Side-chain replacements in a minibinder against a bacterial DUF559 domain-containing protein

The surface covered by the binder consisted of one face of the target's N-terminal helix, the loop at its end, and a neighbouring patch from later in the chain. It presented a hydrophobic leucine and valine, bordered by serine, threonine and positively charged side chains. The binder was a 68-residue helical protein. Every structure and binding outcome described here was computed, and none came from experiment.

Target sequence: MSALATRFLSLWKVAGGPELVAEHAFHPTRKWRFDFACKAARCAIELDGGAFLQFGGRHGRGMGMVKDCEKYRAAADLGWRIWRFTTKCITTEAVAMTAQSFRMAIKERKK

Starting binder sequence: MTYRERLLEVFQEWAAMSDEELDPEFLAFIVRNYPLSPRNRREFERAIREGDPGAGRAAILAVVRELQ

Here is the predicted structure of the unmutated complex.
Amino acid sequence: MSALATRFLSLWKVAGGPELVAEHAFHPTRKWRFDFACKAARCAIELDGGAFLQFGGRHGRGMGMVKDCEKYRAAADLGWRIWRFTTKCITTEAVAMTAQSFRMAIKERKK
Amino acid sequence: MTYRERLLEVFQEWAAMSDEELDPEFLAFIVRNYPLSPRNRREFERAIREGDPGAGRAAILAVVRELQ
Repeated sequence: MSALATRFLSLWKVAGGPELVAEHAFHPTRKWRFDFACKAARCAIELDGGAFLQFGGRHGRGMGMVKDCEKYRAAADLGWRIWRFTTKCITTEAVAMTAQSFRMAIKERKK
Repeated sequence: MTYRERLLEVFQEWAAMSDEELDPEFLAFIVRNYPLSPRNRREFERAIREGDPGAGRAAILAVVRELQ
């Protein structure tokens, strides 16, 4: 397990986040996977440990990577909500807010 | 599980990590993200400065004792 995942999961546990499945395959034919998923919520977590490696200015807005765009569009079409975390975003507050969003999603889906 | 119980479980898991995993960056992550008493914070900061995973583990175990 990567150092990034270890940090995220520890904050998730403290926040009382619902159970997550690692490396969840979500697509019927493509090899895409989420770093973590909660099926009950239909919500997923993507950890991006490489965000600082691609700082090259306006053209290097790597946030628009073509491959990631296709994956996330497909996930949206399949009804998934995705929260992405960079190294700097893995904080107590951000993870706690996300854990609460997952709990609310579970509650909404049980209706 | 209560907040206290979840926090205890997490610190216990950290106490069991390898010396390689208890590097200064990880210890700094703990200091940034978890409520530590001034005394406990000082022990973590010392372990970070010295690059001493044994001191880091000891600081973690001190938190475990306080939570039990």

In the starting model, the binder's first helix placed Tyr3, Leu7 and Val10 against target Val14. Binder Arg6 reached the end of the target helix, and binder Glu9 and Glu13 formed salt bridges with target Lys13. From the binder's second helix, Glu25, Phe26 and Phe29 met target Arg7, while Asn33 and the adjoining loop residue Tyr34 lay against target Leu11. Each replacement was made in the best design so far and compared with it.

Following V10Y, the predicted affinity of the binder for the target decreased sharply relative to the starting design. Val10, in the first helix, had rested against target Ser10, Lys13 and Val14, whereas the tyrosine variant could not be placed reliably on the target. A large aromatic ring probably did not fit where a compact side chain had sat between the helices.

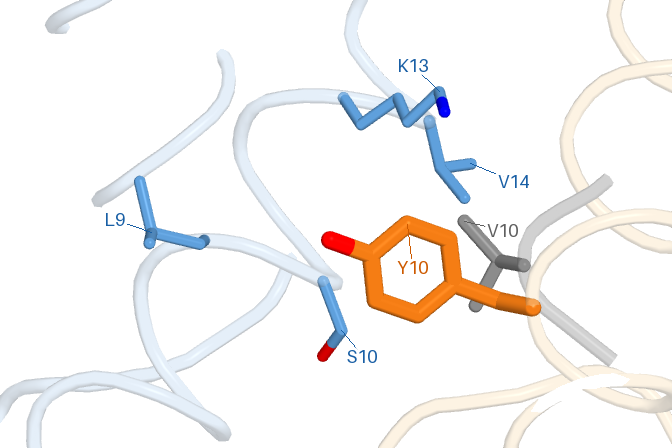
V10Y beside target Ser10, Lys13 and Val14, with the old side chain in gray, the new one in orange and target residues in blue. Here and below, any dashes link polar atoms that lie close in one sampled model; the text counts only contacts that most of the models share.

Modelled binding after N33D was reduced. Asn33, in the second helix, had touched target Leu11 and hydrogen-bonded with target Thr92, including its backbone. The aspartate variant gave no dependable arrangement of the complex. Aspartate has nearly the same shape, but lacks the amide hydrogen-bond donor and carries a charge, and either difference may have been costly here.

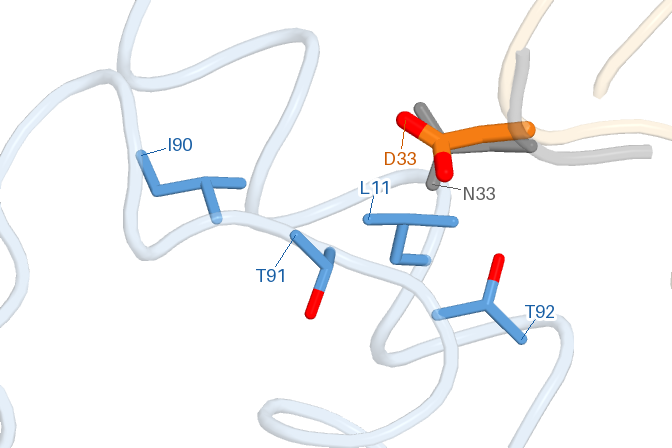
N33D with target Leu11, Ile90, Thr91 and Thr92.

Carrying F26L, the binder was expected to attach more firmly, and this became the best design so far. Phe26, in the second helix, had lain against target Arg7, which the smaller leucine only grazed. An unfavorable approach between binder Arg32 and that same arginine also disappeared. Relief of this repulsion between positive charges may have outweighed the lost ring contact.

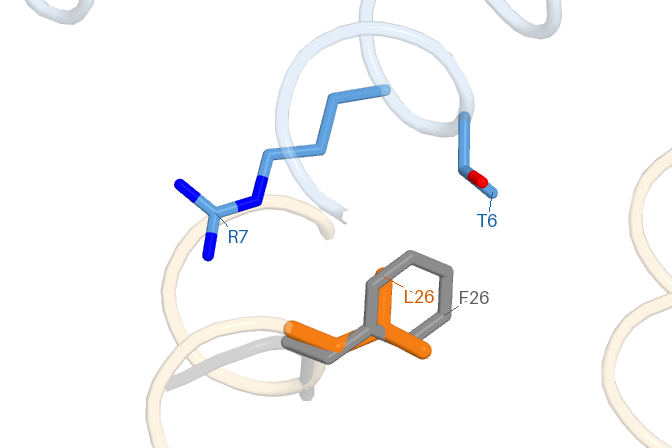
F26L with target Thr6 and Arg7.

According to the prediction, the N33Y variant bound the target less well than the best design so far. The hydrogen bonds between binder Asn33 and target Thr92 gave way to a contact between the tyrosine and target Thr91. Simple packing apparently did not make up for those polar links.

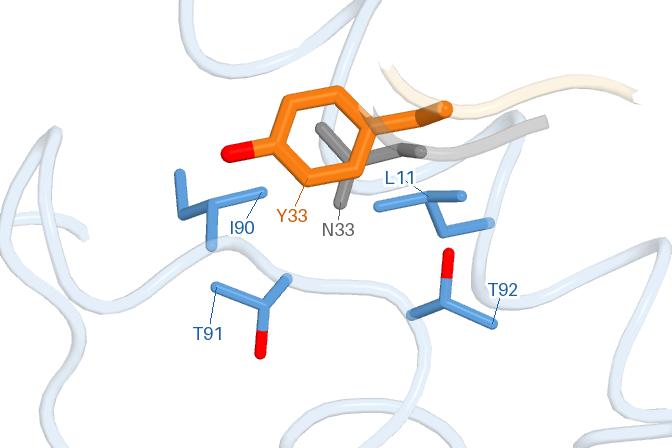
N33Y with target Leu11, Ile90, Thr91 and Thr92.

The N33L replacement greatly reduced computed affinity. Leucine contacted target Leu11, but the hydrogen bonds to target Thr92 were lost, as were those from binder Tyr34 to target Ser10 and Leu11. A new hydrogen bond from binder Trp14 to target Ser10 did not compensate. Position 33 appeared to need suitable polar groups even beside a hydrophobic neighbour.

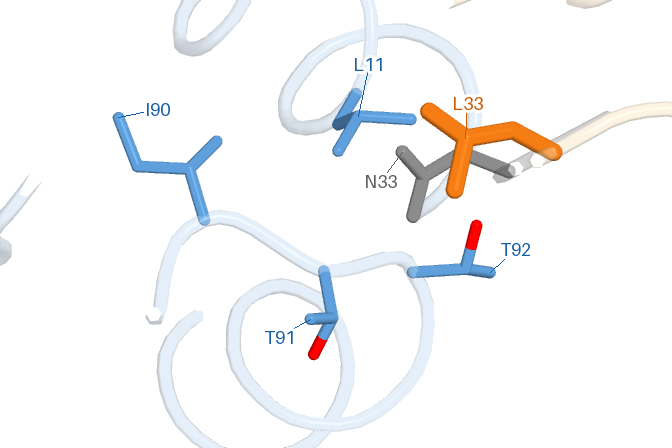
N33L with target Leu11, Ile90, Thr91 and Thr92.

Predicted affinity following L7K fell steeply. Leu7, in the first helix, had helped to cover target Val14, and with lysine the position of the binder became uncertain. The likely cause was a charged group introduced into a hydrophobic cluster, where it would have had poor access to water.

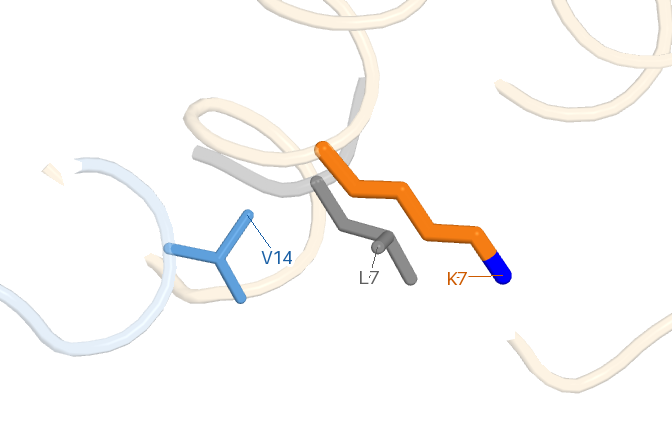
L7K with target Val14.

Binding after E25R was strongly reduced in the model. Glu25, in the second helix, had formed a salt bridge with target Arg7, and the replacement put another positive charge close to that residue. Exchanging attraction for repulsion was a plausible explanation for the large loss.

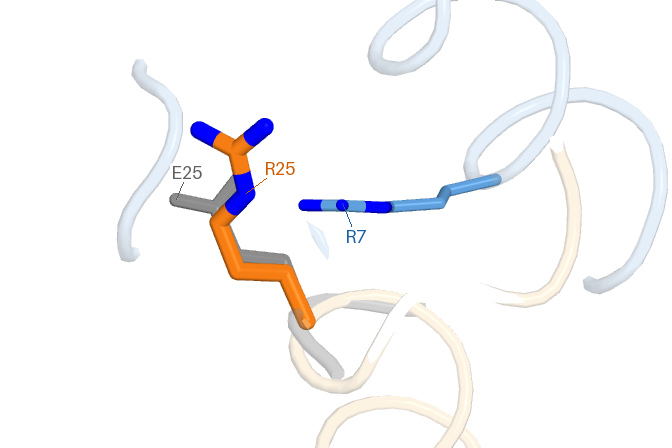
E25R with target Arg7.

With F29V, the binder was predicted to attach far less firmly. Phe29, in the second helix, had spanned target Arg7 and Leu11, while the valine variant yielded no trustworthy binding geometry. Valine was probably too short to bridge these residues, and its branched side chain is also less favorable in a helix.

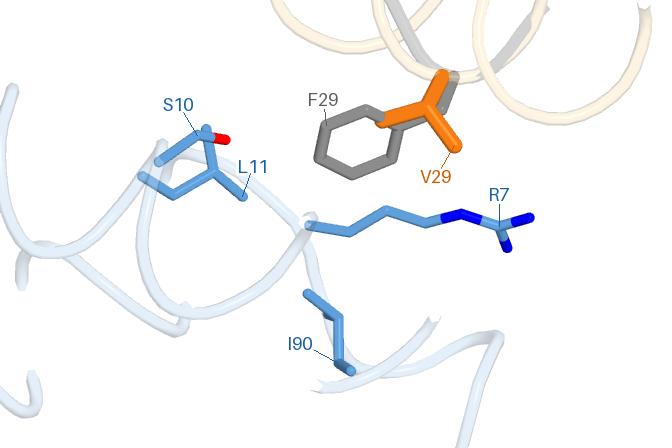
F29V, laid onto the earlier design's pose, with target Arg7, Ser10, Leu11 and Ile90.

The prediction had the Y34F variant binding better than the best design so far, so Phe34 was carried forward alongside Leu26. Tyr34, in the loop after the second helix, had hydrogen-bonded to the side chain of target Ser10 and the backbone of target Ser10 and Leu11. Phenylalanine gave up these bonds but kept the ring against target Leu11 and Val14. The hydroxyl may have cost more to remove from water than its hydrogen bonds returned.

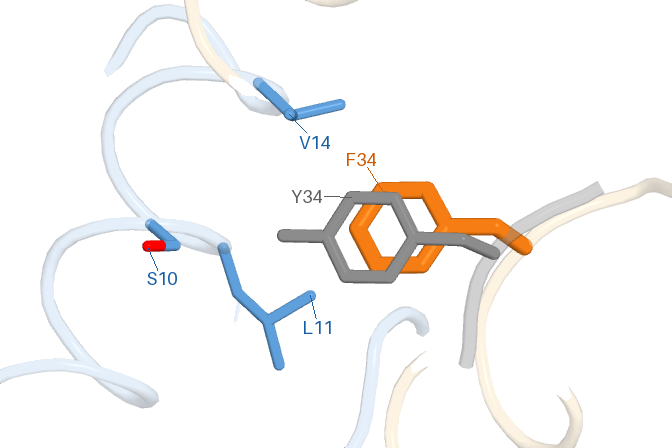
Y34F with target Ser10, Leu11 and Val14.

The Y3D replacement lowered modelled affinity. Tyr3, near the start of the first helix, had leaned on target Val14, whereas aspartate made no persistent contact with the target. Binder Arg6 also lost its hydrogen bond to the backbone of target Lys13. The ring therefore seemed both to cover the valine and to help seat this end of the helix.

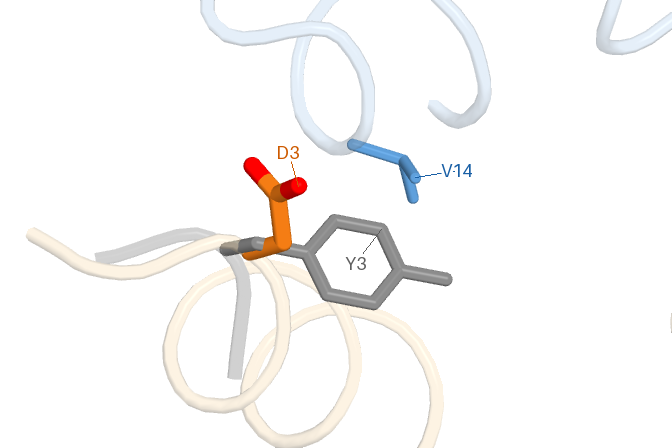
Y3D with target Val14.

Computed affinity following F29V, now made in the design containing Phe34, decreased sharply. This time the valine could be located against target Arg7, but the contact that Phe29 had made with target Leu11 was absent. This supported the inference that position 29 needed enough length to reach the leucine.

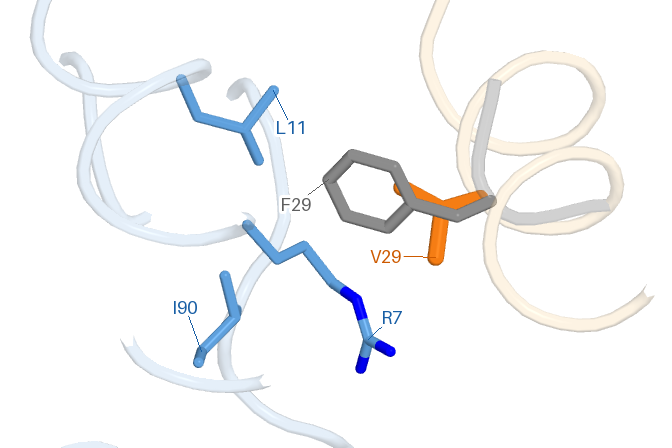
F29V with target Arg7, Leu11 and Ile90.

Predicted binding after F29M was essentially unchanged, and Phe29 was retained. Like phenylalanine, methionine contacted both target Arg7 and Leu11, and binder Asn33 and Phe34 gained packing against target Thr92. Taken with the valine results, this suggested that hydrophobic reach mattered more than aromatic character.

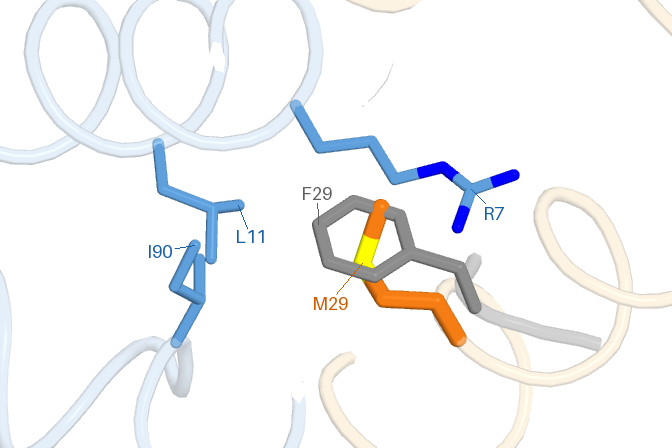
F29M with target Arg7, Leu11 and Ile90.

Carrying E13D, the binder was expected to attach with about equal firmness, and Glu13 was kept. Both acidic residues formed a salt bridge from the first helix to target Lys13. Binder Phe34 gained contact with target Ser10, while binder Leu7 lost contact with target Val14. The flexible lysine could presumably accommodate a shorter partner of the same charge as glutamate.

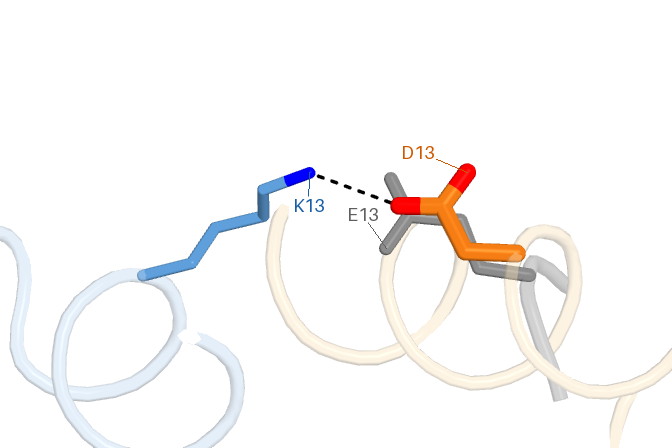
E13D with target Lys13.

According to the prediction, the R6Q variant bound far more weakly than the best design so far. Arg6, in the first helix, had hydrogen-bonded to the backbone of target Lys13 and Val14 and lain against both residues and target Gly16. Glutamine still touched the lysine and valine, but lost the Val14 hydrogen bond and the Gly16 contact. Binder Val10 also left target Val14, although binder Phe34 gained contact with target Ser10. Arginine's long, positively charged side chain probably suited the exposed carbonyls at the end of the target helix better than a shorter, neutral one.

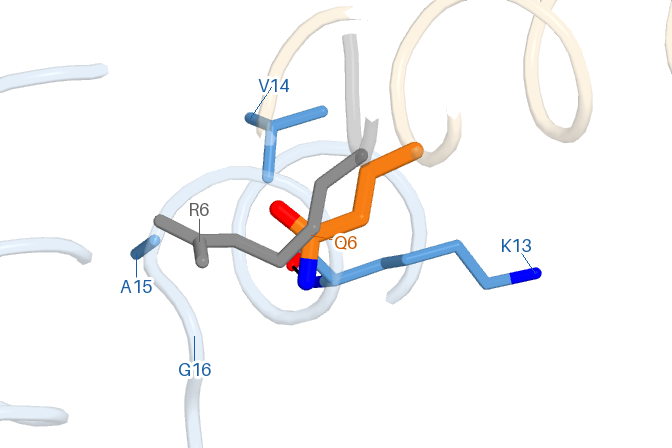
R6Q with target Lys13, Val14, Ala15 and Gly16.

The L26Y replacement reduced computed affinity. Where binder Leu26 had only brushed target Arg7, tyrosine lay against both target Thr6 and Arg7, but binder Arg32 again came close to the target arginine. Both aromatic residues tried at position 26 were thus accompanied by this pairing of like charges, which may explain why more contact brought no benefit.

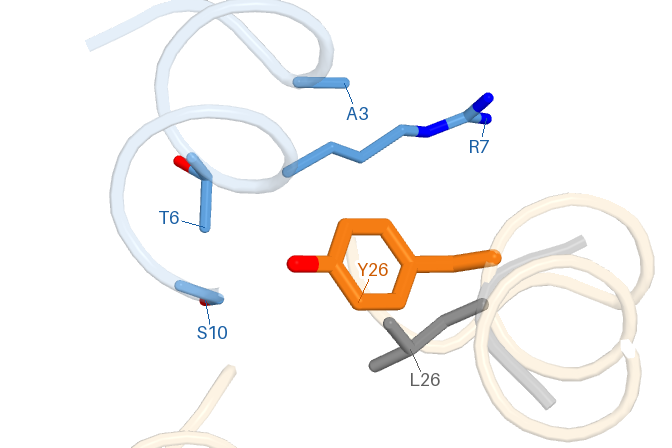
L26Y with target Ala3, Thr6, Arg7 and Ser10.

Modelled affinity following R6V dropped substantially, and the location of the binder on the target was poorly defined. Valine has neither the reach nor the hydrogen-bond donors of binder Arg6, so it presumably could not engage the backbone of target Lys13 and Val14.

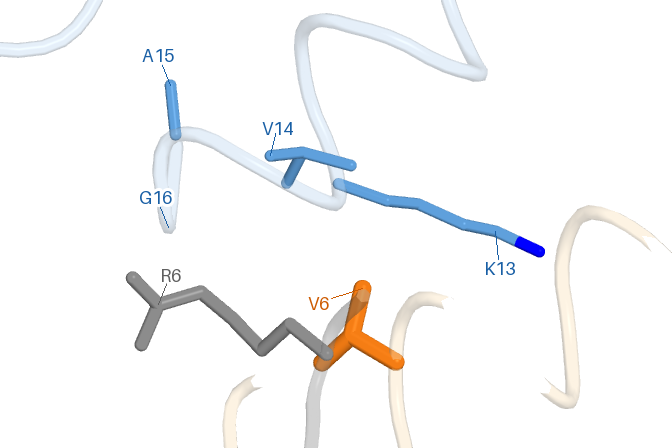
R6V with target Lys13, Val14, Ala15 and Gly16.

Binding after N33Q was predicted to improve, and Gln33 joined Leu26 and Phe34 in the best design so far. Like asparagine, glutamine hydrogen-bonded to the backbone of target Thr92, and its own backbone remained bonded to that residue. It also gained packing against target Leu11 and Thr91. The extra methylene apparently added contact while preserving the neutral amide that aspartate, tyrosine and leucine all lacked.

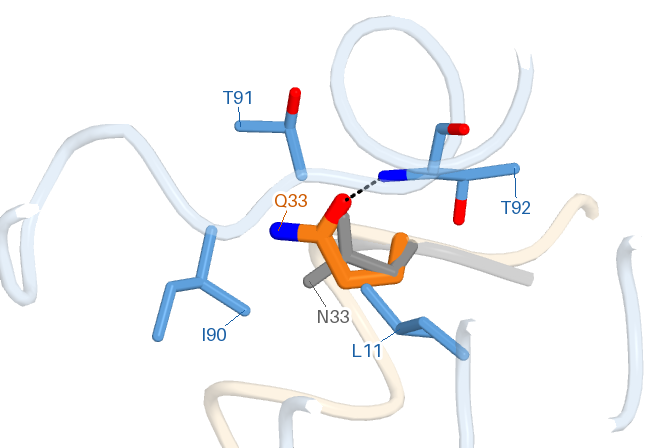
N33Q with target Leu11, Ile90, Thr91 and Thr92.

With D23T, the binder was expected to attach about as firmly as before, and the replacement was not adopted. Asp23, in the loop before the second helix, had made only glancing contact with target Arg7, and threonine had no lasting contact with the target. This peripheral charge seemed to contribute little.

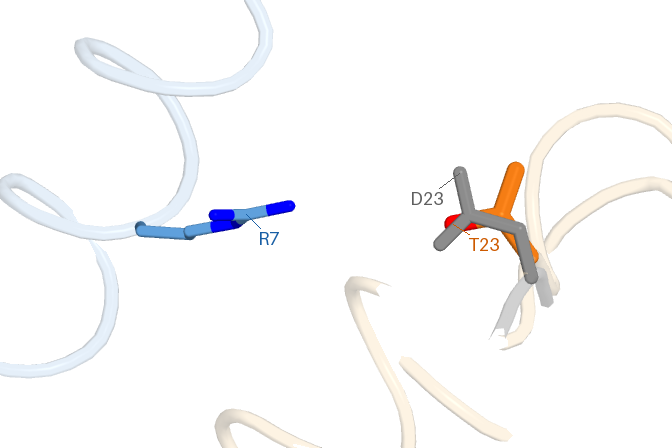
D23T with target Arg7.

The R6E variant was predicted to bind far worse than the best design so far, and no reliable complex emerged. Binder Arg6 had donated hydrogen bonds to the backbone of target Lys13 and Val14. Glutamate could not do so, and its negative charge was probably disfavored near the carbonyls at the end of the target helix.

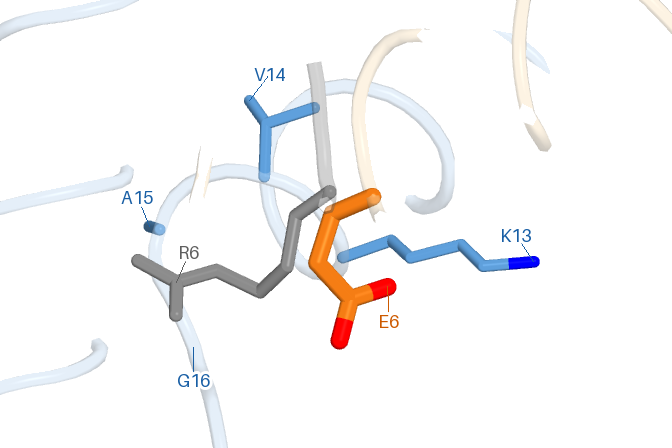
R6E with target Lys13, Val14, Ala15 and Gly16.

The best design overall combined F26L, Y34F and N33Q. It was predicted to bind far better than the starting design, and its interface was modelled with confidence.

Final binder sequence: MTYRERLLEVFQEWAAMSDEELDPELLAFIVRQFPLSPRNRREFERAIREGDPGAGRAAILAVVRELQ

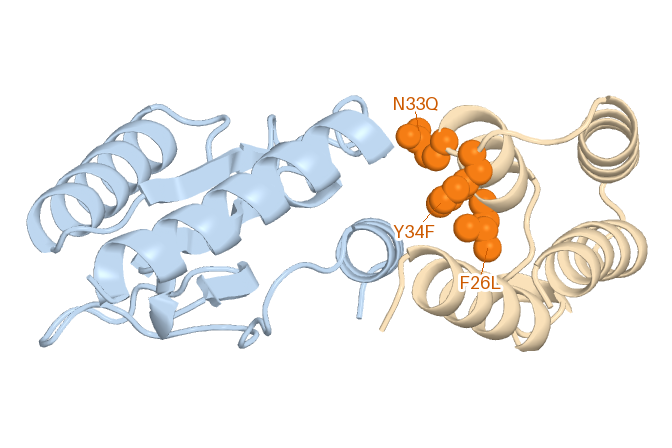
The whole final complex, with the target in pale blue, the binder in pale orange and the side chains that differ from the start as orange spheres.

Overall, the predictions favored hydrophobic cover for target Leu11 and Val14. On the binder, this meant tyrosine over aspartate at position 3, leucine over lysine at 7, compact valine over tyrosine at 10, and phenylalanine over tyrosine at 34. Position 29 needed a long hydrophobic side chain, either phenylalanine or methionine, to span target Arg7 and Leu11.

Around this core, the predictions favored arginine at binder position 6 to engage the end of the target helix, and a neutral amide at 33, preferably glutamine, to hydrogen-bond with target Thr92. Either acidic residue served at binder position 13 opposite target Lys13. Near target Arg7, they favored leucine over an aromatic ring at binder position 26 and glutamate over arginine at 25, although the Glu25 salt bridge was not among the final model's contacts. The changes to avoid were charge within the hydrophobic cover, bulk at position 10, a short side chain at 29, loss of the hydrogen-bond donors at 6 or 33, and positive charge close to target Arg7.